An antibody Fv against a DUF4258 domain-containing protein

The surface this antibody covered was a patchwork of helix, strand and loop, with exposed hydrophobic side chains lying among charged and polar ones. It belonged to a DUF4258 domain-containing protein from the DPANN group.

Target sequence: MNDKDYVINKLKQFHRQDIIISKHALVRIVQRQIDKEEIIENIINPKRLEYAIREKADRKDEEKFDCYFGYGKRLCHRYVIVIKNNVIVVTVVKINRVWQKIAEKKLKNKGKLRC

Starting Fv: VH: QVQLVQSGAEVKKPGSSVKVSCKASGGSIKDLTISWVRQAPGQGLEWMGWIRPGTGLINYAQKFQGRVIITADESSNTAYMELNSLKSEDTAVYYCAKEDSYYDSSSRFYYYSTLGIWGQGTMVTVSS VL: DIVLTQTPLSLPVSLGDQASISCRSSQSDDEFYYGNYVHWYLQKPGQSPKLLIYKASDRESGVPDRFSGSGSGTDFTLKISRVEAEDLGVYFCSQLNLDREWTFGAGTKLELK

Predicted starting complex, target first:
């Protein structure tokens, strides 16, 4: 199962009350007027998820993913999430430029390291 | 409103196991989060774990990891807590409690949880 | 892991006294998230615990206004303006950590002198 399909399947276990936005991400959301409800909806119904890249988690029993939600060629919402008994959003970025090559390059570098 | 009714008191020998039941009424257990909390005589409350039956999520307190098994049966609308390798220190009243989650309007996007509904408790005595 | 330190552990009172119970949380500000409030429970003799105060200061339905909660950050207080006989029992503070694990304070027994 690739990381995208794994993340989609894993997120089915969670409801809105399980989504936590970190203090640092919350400050960014307020400063940049990002719609927090849209973040929650993308996580609960991840239909826009196009790439998910596993990253090293800070704690042993946590899983960390860099998730790219596509809105077209030049618009992406990128969330870094940590999953355990909840879903913690630690980074939120809107990308207003062509983003697919950046995500694909990052994914290919991970693929070269996997058998 | 949901009510939680637990199984009766039990007397157990050290080394044995106990399985306490917690039957819900007034709502499906599938939609609940059920926590287990114990209280030794004259002591405080100690959280043991919870289960969310509809999604299969289970969380165990570190202290009980490997000794506790929390399950649920949707057809009987009942949650269970099994504690293995009993010791005299496990003598306690065992509670199930329904976790309630609420939208926190002051934060405008977070939820908070409480343990709003408790079972009547099940005394488990482990005699040496 | 959160440690909730309650003081005092035993609080002898006369009926009509004001009572004050403290709960201090060890939660780190670096991992703070909204929604991990301190809640208070009362366990009357022979009964299960019952929710009394939620979100540090909000009274549960049916709780008299002589109960008030306050505090933020790491320091929380429960006050009873005029203790009545029905208020006797053990008071517990509680908090849910980031891993969704409950922690309880050791309890404060409110009892007659």
């Amino acid at each position: 199962m690739n990381d995208k399909d794994y993340v989609i399947n894993k997120l089915k276990q969670f409801h809105r009350q399980d989504i936590i936005i970190s203090k640092h991400a919350l400050v960014r959301i307020v400063q940049r007027q990002i719609d927090k409800e849209e973040i929650i909806e993308n996580i609960i119904n991840p239909k826009r998820l196009e790439y998910a890249i596993r990253e090293k988690a800070d704690r042993k029993d946590e899983e960390k993913f860099d998730c790219y939600f596509g809105y077209g060629k030049r618009l992406c919402h990128r969330y870094v999430i940590v999953i355990k008994n909840n879903v913690i959003v630690v980074t939120v970025v809107k990308i207003n430029r062509v983003w697919q090559k950046i995500a694909e390059k990052k994914l290919k570098n991970k693929g070269k390291l996997r058998c | 409103q949901v009510q939680l009714v637990q199984s009766g008191a039990e007397v157990k020998k050290p080394g044995s196991s106990v399985k306490v039941s917690c039957k819900a009424s007034g709502g499906s257990i599938k939609d609940l989060t059920i926590s287990w909390v114990r209280q030794a005589p004259g002591q405080g409350l100690e959280w043991m774990g919870w289960i969310r039956p509809g999604t299969g999520l289970i969380n165990y307190a570190q202290k009980f990891q490997g000794r506790v098994i929390i399950t649920a049966d949707e057809s009987s609308n009942t949650a269970y807590m099994e504690l293995n390798s009993l010791k005299s220190e496990d003598t306690a009243v065992y509670y199930c409690a329904k976790e309630d989650s609420y939208y926190d309007s002051s934060s405008r996007f977070y939820y908070y949880s409480t343990l709003g509904i408790w079972g009547q408790g099940t005394m488990v005595t482990v005699s040496s | 892991d959160i440690v909730l330190t309650q003081t005092p552990l035993s609080l002898p009172v006369s009926l009509g006294d004001q009572a004050s119970i403290s709960c201090r949380s060890s939660q780190s500000d670096d991992e703070f998230y909204y929604g991990n409030y301190v809640h208070w429970y009362l366990q009357k003799p022979g009964q299960s615990p019952k929710l009394l105060i939620y979100k540090a200061s909000d009274r549960e339905s049916g709780v008299p206004d002589r109960f008030s909660g306050s505090g933020s950050g790491t320091d929380f207080t429960l006050k009873i303006s005029r203790v009545e006989a029905e208020d006797l029992g053990v008071y517990f503070c509680s908090q849910l950590n980031l891993d969704r694990e409950w922690t309880f304070g050791a309890g404060t027994k409110l009892e007659l002198k």

All structures and binding effects here were computed and would need experimental confirmation. Numbering runs sequentially along each chain. Residues marked heavy or light are the antibody's, and unmarked ones are the target's.

At the start, heavy CDR-H2 faced Q13, F14, D18 and N85, while CDR-H3 reached from R16 across I21 to K36. The light chain covered I20, L26, I88 and the loop around N85. Each round edited the best design so far, the incumbent.

When light L98F was introduced into the starting design, predicted binding was essentially unchanged. Like leucine, the phenylalanine in CDR-L3 rested on I20 and I88 and made a backbone hydrogen bond to N86. CDR-L1 gained contacts with K23 and I20, but the starting design stayed.

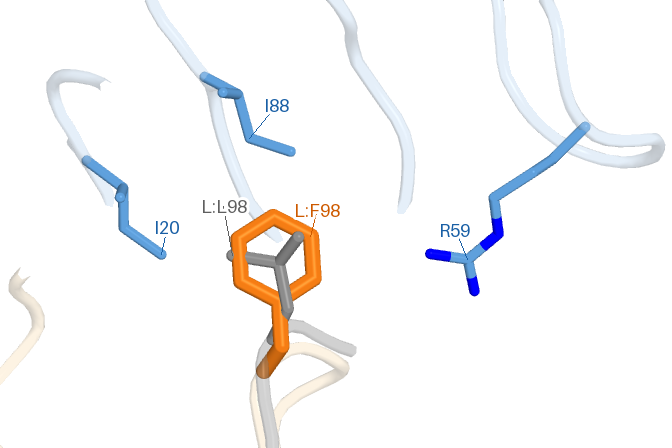
Light L98F beside I20, R59 and I88, with the old side chain gray, the new one orange and target residues blue. Each close-up shows one of several predicted models, with close polar atoms joined by dashes; the text counts only contacts that most of the models share.

In the modelled complex, the heavy N59V variant bound more favorably than the incumbent. Asparagine at this CDR-H2 position had touched N85 and hydrogen-bonded to it, and valine kept only the touch. An exposed hydrogen bond competes with water, so a compact nonpolar contact may have been worth more. The valine was carried forward.

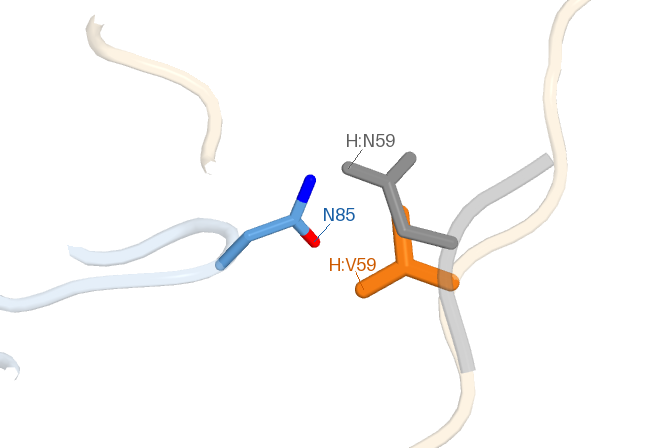
Heavy N59V beside N85.

Introduced together, heavy V59N + light L98I gave a compromised predicted affinity. The asparagine recovered its bond to N85, while the isoleucine kept I88 and N86 but lost I20. Undoing the previous gain could have been enough to explain this, and the pair was dropped.

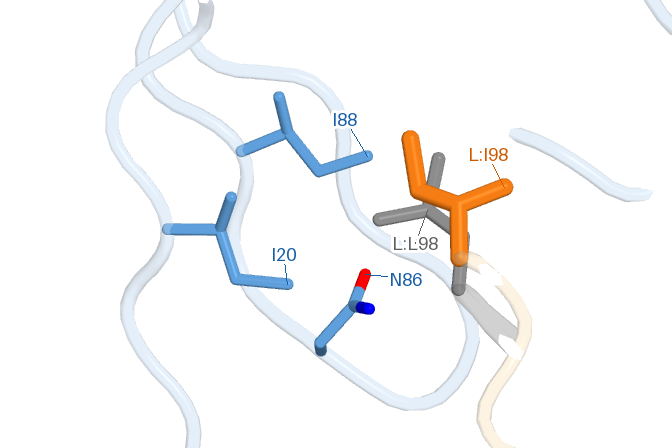
Light L98I beside I20, N86 and I88.

The binder with heavy Y110S was predicted to be a hit comparable to the incumbent. The CDR-H3 tyrosine had lain against I20 and hydrogen-bonded to the backbone of I21, whereas serine made no lasting contact. Those interactions apparently added little, though the tyrosine stayed.

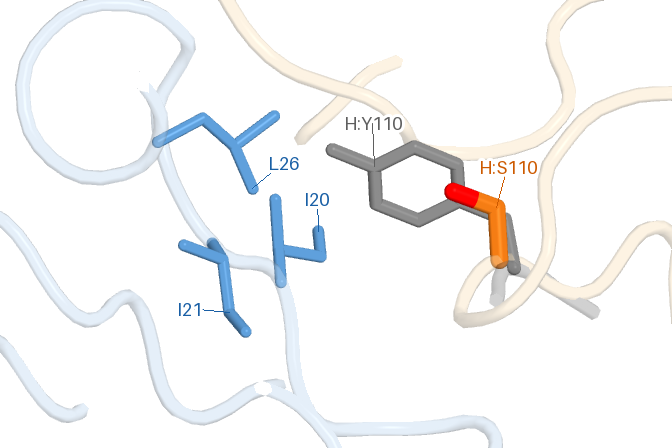
Heavy Y110S near I20, I21 and L26.

When heavy R52K + light D30E was introduced, predicted binding was greatly weakened. The CDR-H2 arginine had formed a salt bridge with D18, bonded to the backbone of Q13 and touched H15. The CDR-L1 aspartate had only grazed K23. The variant could not be placed reliably on the target, so its contacts offered no explanation, and it was discarded.

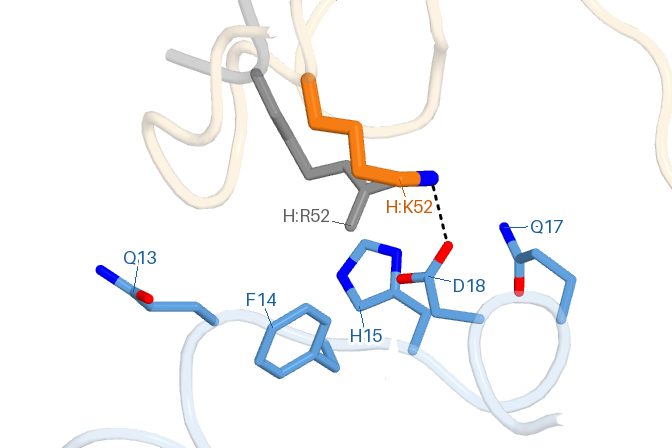
Heavy R52K near Q13, H15 and D18.

In the model, the heavy F109K + Y111R variant bound less favorably than the incumbent. The phenylalanine had covered I21, K36 and I40, while lysine found no stable partner. Arginine kept Q17 and bonded to its backbone, but lost the tyrosine's hold on R16. Positive charges probably suited neither K36 nor R16 as neighbors, and new hydrogen bonds elsewhere in CDR-H3 did not compensate. Both rings stayed.

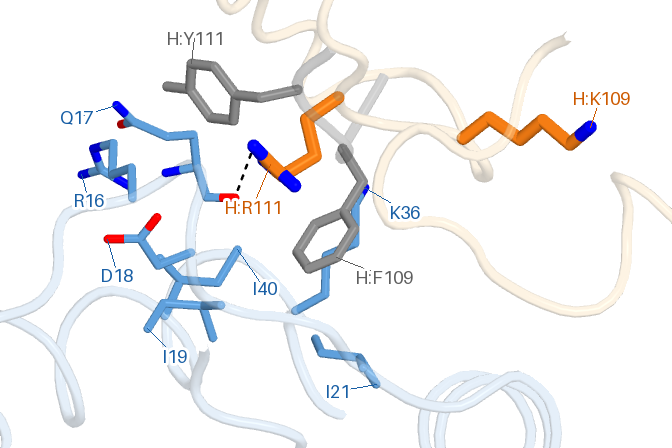
Heavy F109K + Y111R near R16, Q17, I21, K36 and I40.

With heavy V59N + R108K, the computed affinity was compromised. Asparagine again bonded to N85, while light D99 lost its backbone bond to that residue. In CDR-H3, the arginine had no steady partner in the incumbent, and lysine merely brushed K36. Losing the valine seemed the likelier cause, and neither edit was kept.

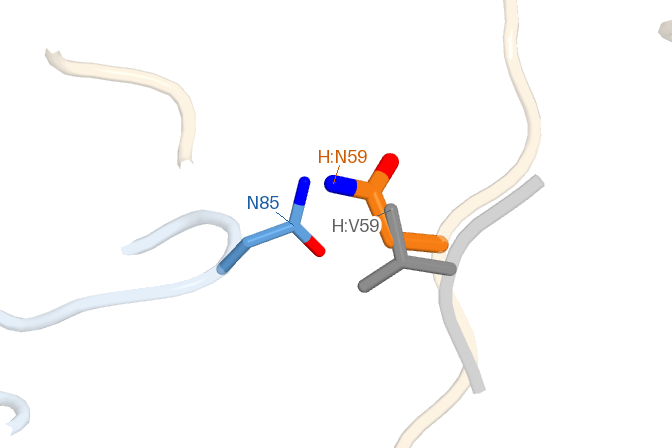
Heavy V59N beside N85.

Heavy R52K + F109T made a weaker predicted hit, and was set aside. Lysine preserved the salt bridge with D18 but lost Q13 and H15, perhaps because it lacks arginine's broad, flat hydrogen-bonding head. Threonine touched K36 but left I21 and I40. Either loss could have mattered.

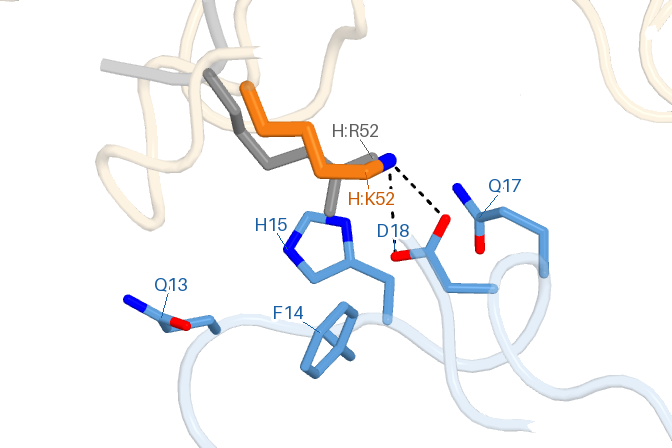
Heavy R52K near Q13, H15 and D18.

When heavy T55Y was introduced, binding was predicted to weaken. Threonine in CDR-H2 had rested on Q13, and tyrosine added contact and a hydrogen bond with H15. Elsewhere, however, heavy F109 lost I21. The larger ring may have shifted how the antibody sat, so local gains need not improve the whole. Threonine remained.

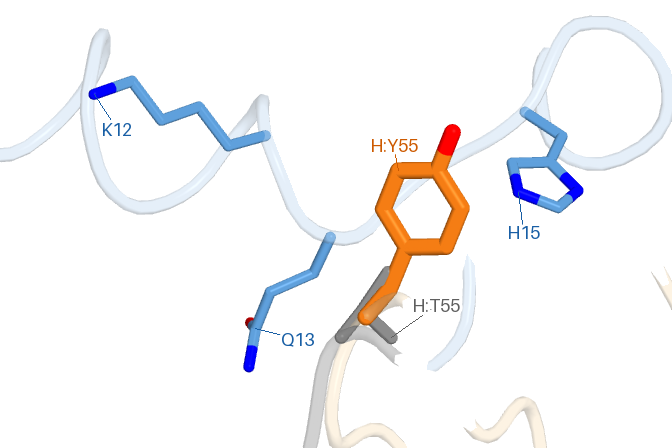
Heavy T55Y beside K12, Q13 and H15.

The heavy L57R + light D99N variant was modelled as binding less favorably. The CDR-H2 leucine had touched F14, and arginine added Q13, a salt bridge with D18 and a bond to the backbone of N85. In CDR-L3, asparagine kept the backbone bond to N85 but gave up the aspartate's salt bridges with R59 and K84. Contacts with I21 and I88 also disappeared, which may have outweighed the polar gains. The incumbent stood.

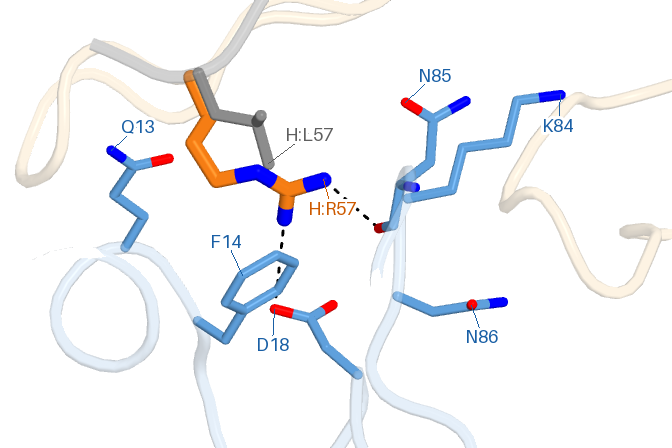
Heavy L57R near Q13, F14, D18 and N85.

Introduced into the incumbent, heavy Y111G + light D99E lowered the predicted affinity. Glycine gave up the tyrosine's contacts with R16 and Q17, although heavy Y103 moved against R16 and I40. Glutamate kept the salt bridge with K84, lost the one with R59, and still sat near the like charge of E62. The blame could not be divided, and both were dropped.

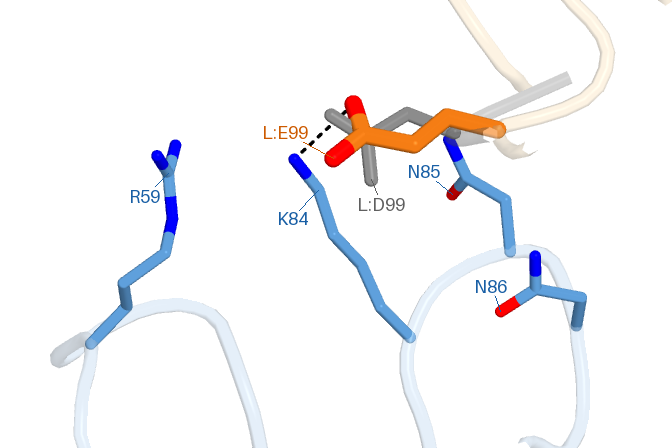
Light D99E near R59, K84, N85 and N86.

Light D99W alone was a comparable hit in the prediction. Tryptophan gave up the salt bridges, escaped the repulsion from E62, and spread across E62, V82, K84, N85, N86 and I88. Light E101 took over pairing with K84. Broad contact apparently substituted for charge, but with no net gain the aspartate stayed.

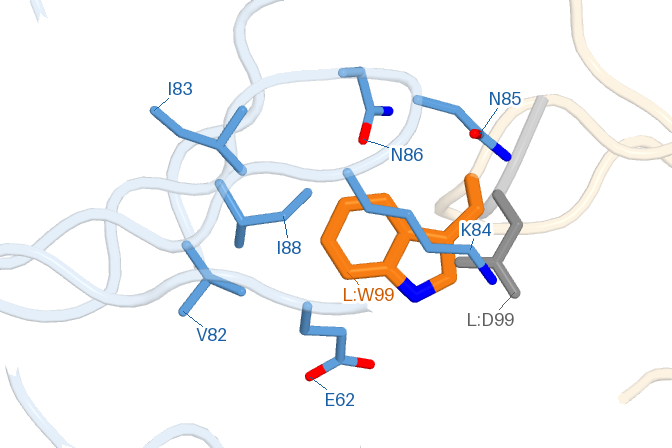
Light D99W near E62, V82, K84, N85, N86 and I88.

When heavy W50Q + light L98I was introduced, predicted binding improved. Neither residue at heavy 50 in CDR-H2 engaged the target steadily, and isoleucine this time matched the leucine's contacts with I20, I88 and N86. Around them, heavy T55 reached H15, light F32 settled on I20, light D99 moved clear of E62, and heavy Y110 lost its bond to I21. The benefit may have been indirect, and neither edit could be credited alone. Both were carried forward.

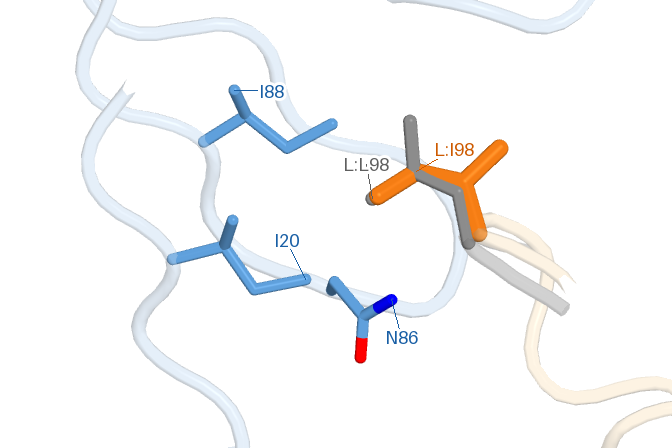
Light L98I beside I20, N86 and I88.

In the modelled complex, the heavy R108K variant bound as favorably as the new incumbent, and was not adopted. Arginine had only skimmed E37, and lysine held nothing steadily, so there seemed little to lose. This also supported blaming V59N when the two had been paired.

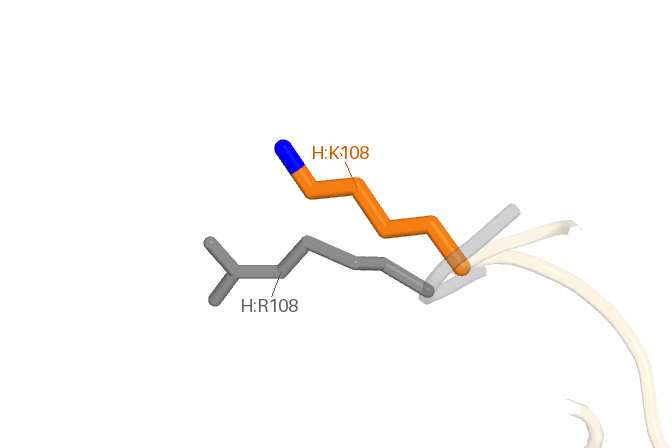
Heavy R108K, with no target residue close enough to be drawn.

Heavy T55V + Y111F gave a compromised computed affinity. Each edit removed a hydroxyl. Phenylalanine retained the contacts with R16 and Q17, but valine lost H15 and the hydrogen bond to the backbone of Q13. Heavy R52 lost its hold on those residues too. That pointed toward the threonine without isolating it, and the incumbent stayed.

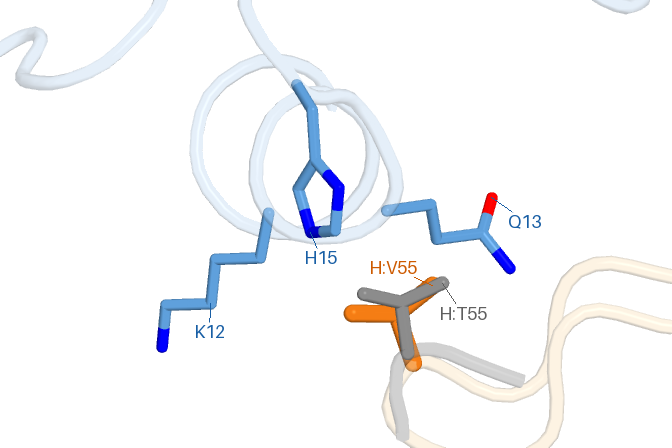
Heavy T55V beside K12, Q13 and H15.

The binder with light F32H + D99S was a weaker predicted hit, and was rejected. The CDR-L1 phenylalanine had covered I20, S22 and I88, while the more polar histidine made no stable contact. Serine kept the backbone bond to N85 but lost the salt bridges with R59 and K84, without tryptophan's breadth to replace them. Both changes plausibly contributed.

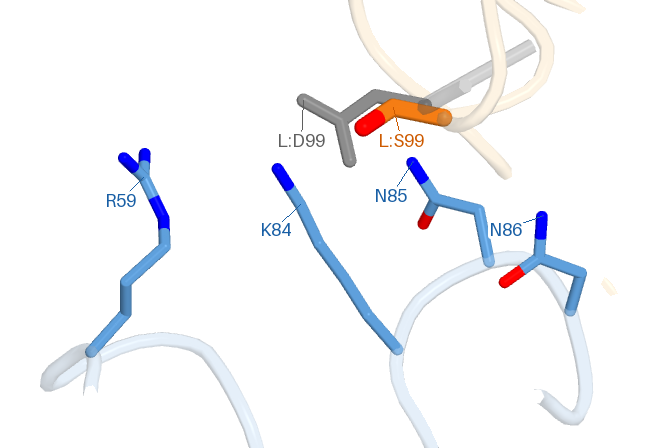
Light D99S near R59, K84, N85 and N86.

When heavy R108W + light R100K was introduced, binding was predicted to improve. Where arginine had hardly reached E37, tryptophan lay against L26, I29 and K36, a largely nonpolar helical surface suited to a broad ring. The CDR-L3 lysine kept its predecessor's salt bridge with D18 and contacts with N85 and N86, and added a hydrogen bond to N86. Either could have helped, despite light D99 returning near E62, and both were kept.

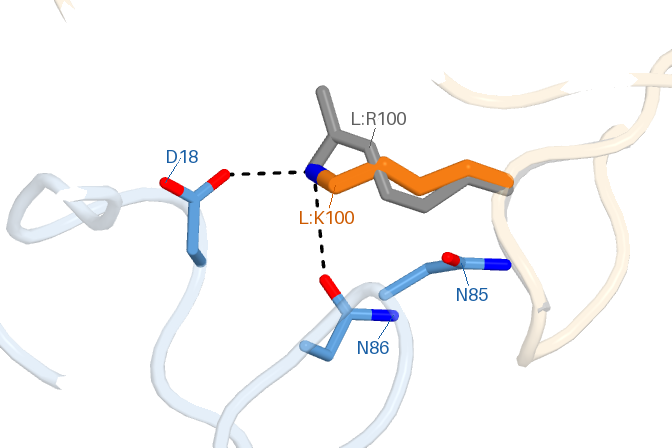
Light R100K beside D18, N85 and N86.

That design was the overall best, carrying heavy W50Q + N59V + R108W and light L98I + R100K. Its predicted binding was far better than at the start, and its interface was modelled with confidence.

Final Fv: VH: QVQLVQSGAEVKKPGSSVKVSCKASGGSIKDLTISWVRQAPGQGLEWMGQIRPGTGLIVYAQKFQGRVIITADESSNTAYMELNSLKSEDTAVYYCAKEDSYYDSSSWFYYYSTLGIWGQGTMVTVSS VL: DIVLTQTPLSLPVSLGDQASISCRSSQSDDEFYYGNYVHWYLQKPGQSPKLLIYKASDRESGVPDRFSGSGSGTDFTLKISRVEAEDLGVYFCSQLNIDKEWTFGAGTKLELK

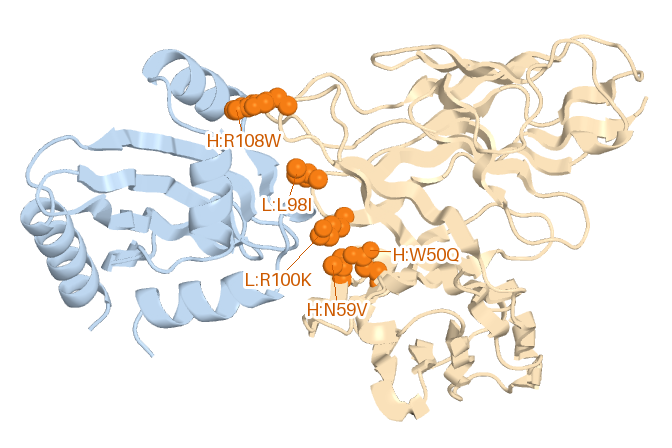
The final complex, with the target pale blue, the binder pale orange and side chains that differ from the start as orange spheres.

So what did this target want? The predictions favored nonpolar cover for its hydrophobic surfaces: aromatic rings at heavy 108 and 109 over I21, L26, I29 and I40, and light F32 with a hydrophobic residue at light 98 over I20 and I88. Around D18, they favored heavy R52 and light K100, with heavy T55 bonding to Q13, heavy L57 on F14 and heavy Y111 against R16 and Q17. By N85, valine was preferred to asparagine at heavy 59, while light 99 accepted aspartate or tryptophan. Heavy 110 tolerated losing its ring.

The predictions argued against a bulky ring at heavy 55 and, less certainly because those edits came in pairs, against replacing heavy R52 or the rings at heavy 109, heavy 111 and light 32. Above all, they gave no reason to chase an extra polar contact at the expense of the existing hydrophobic fit.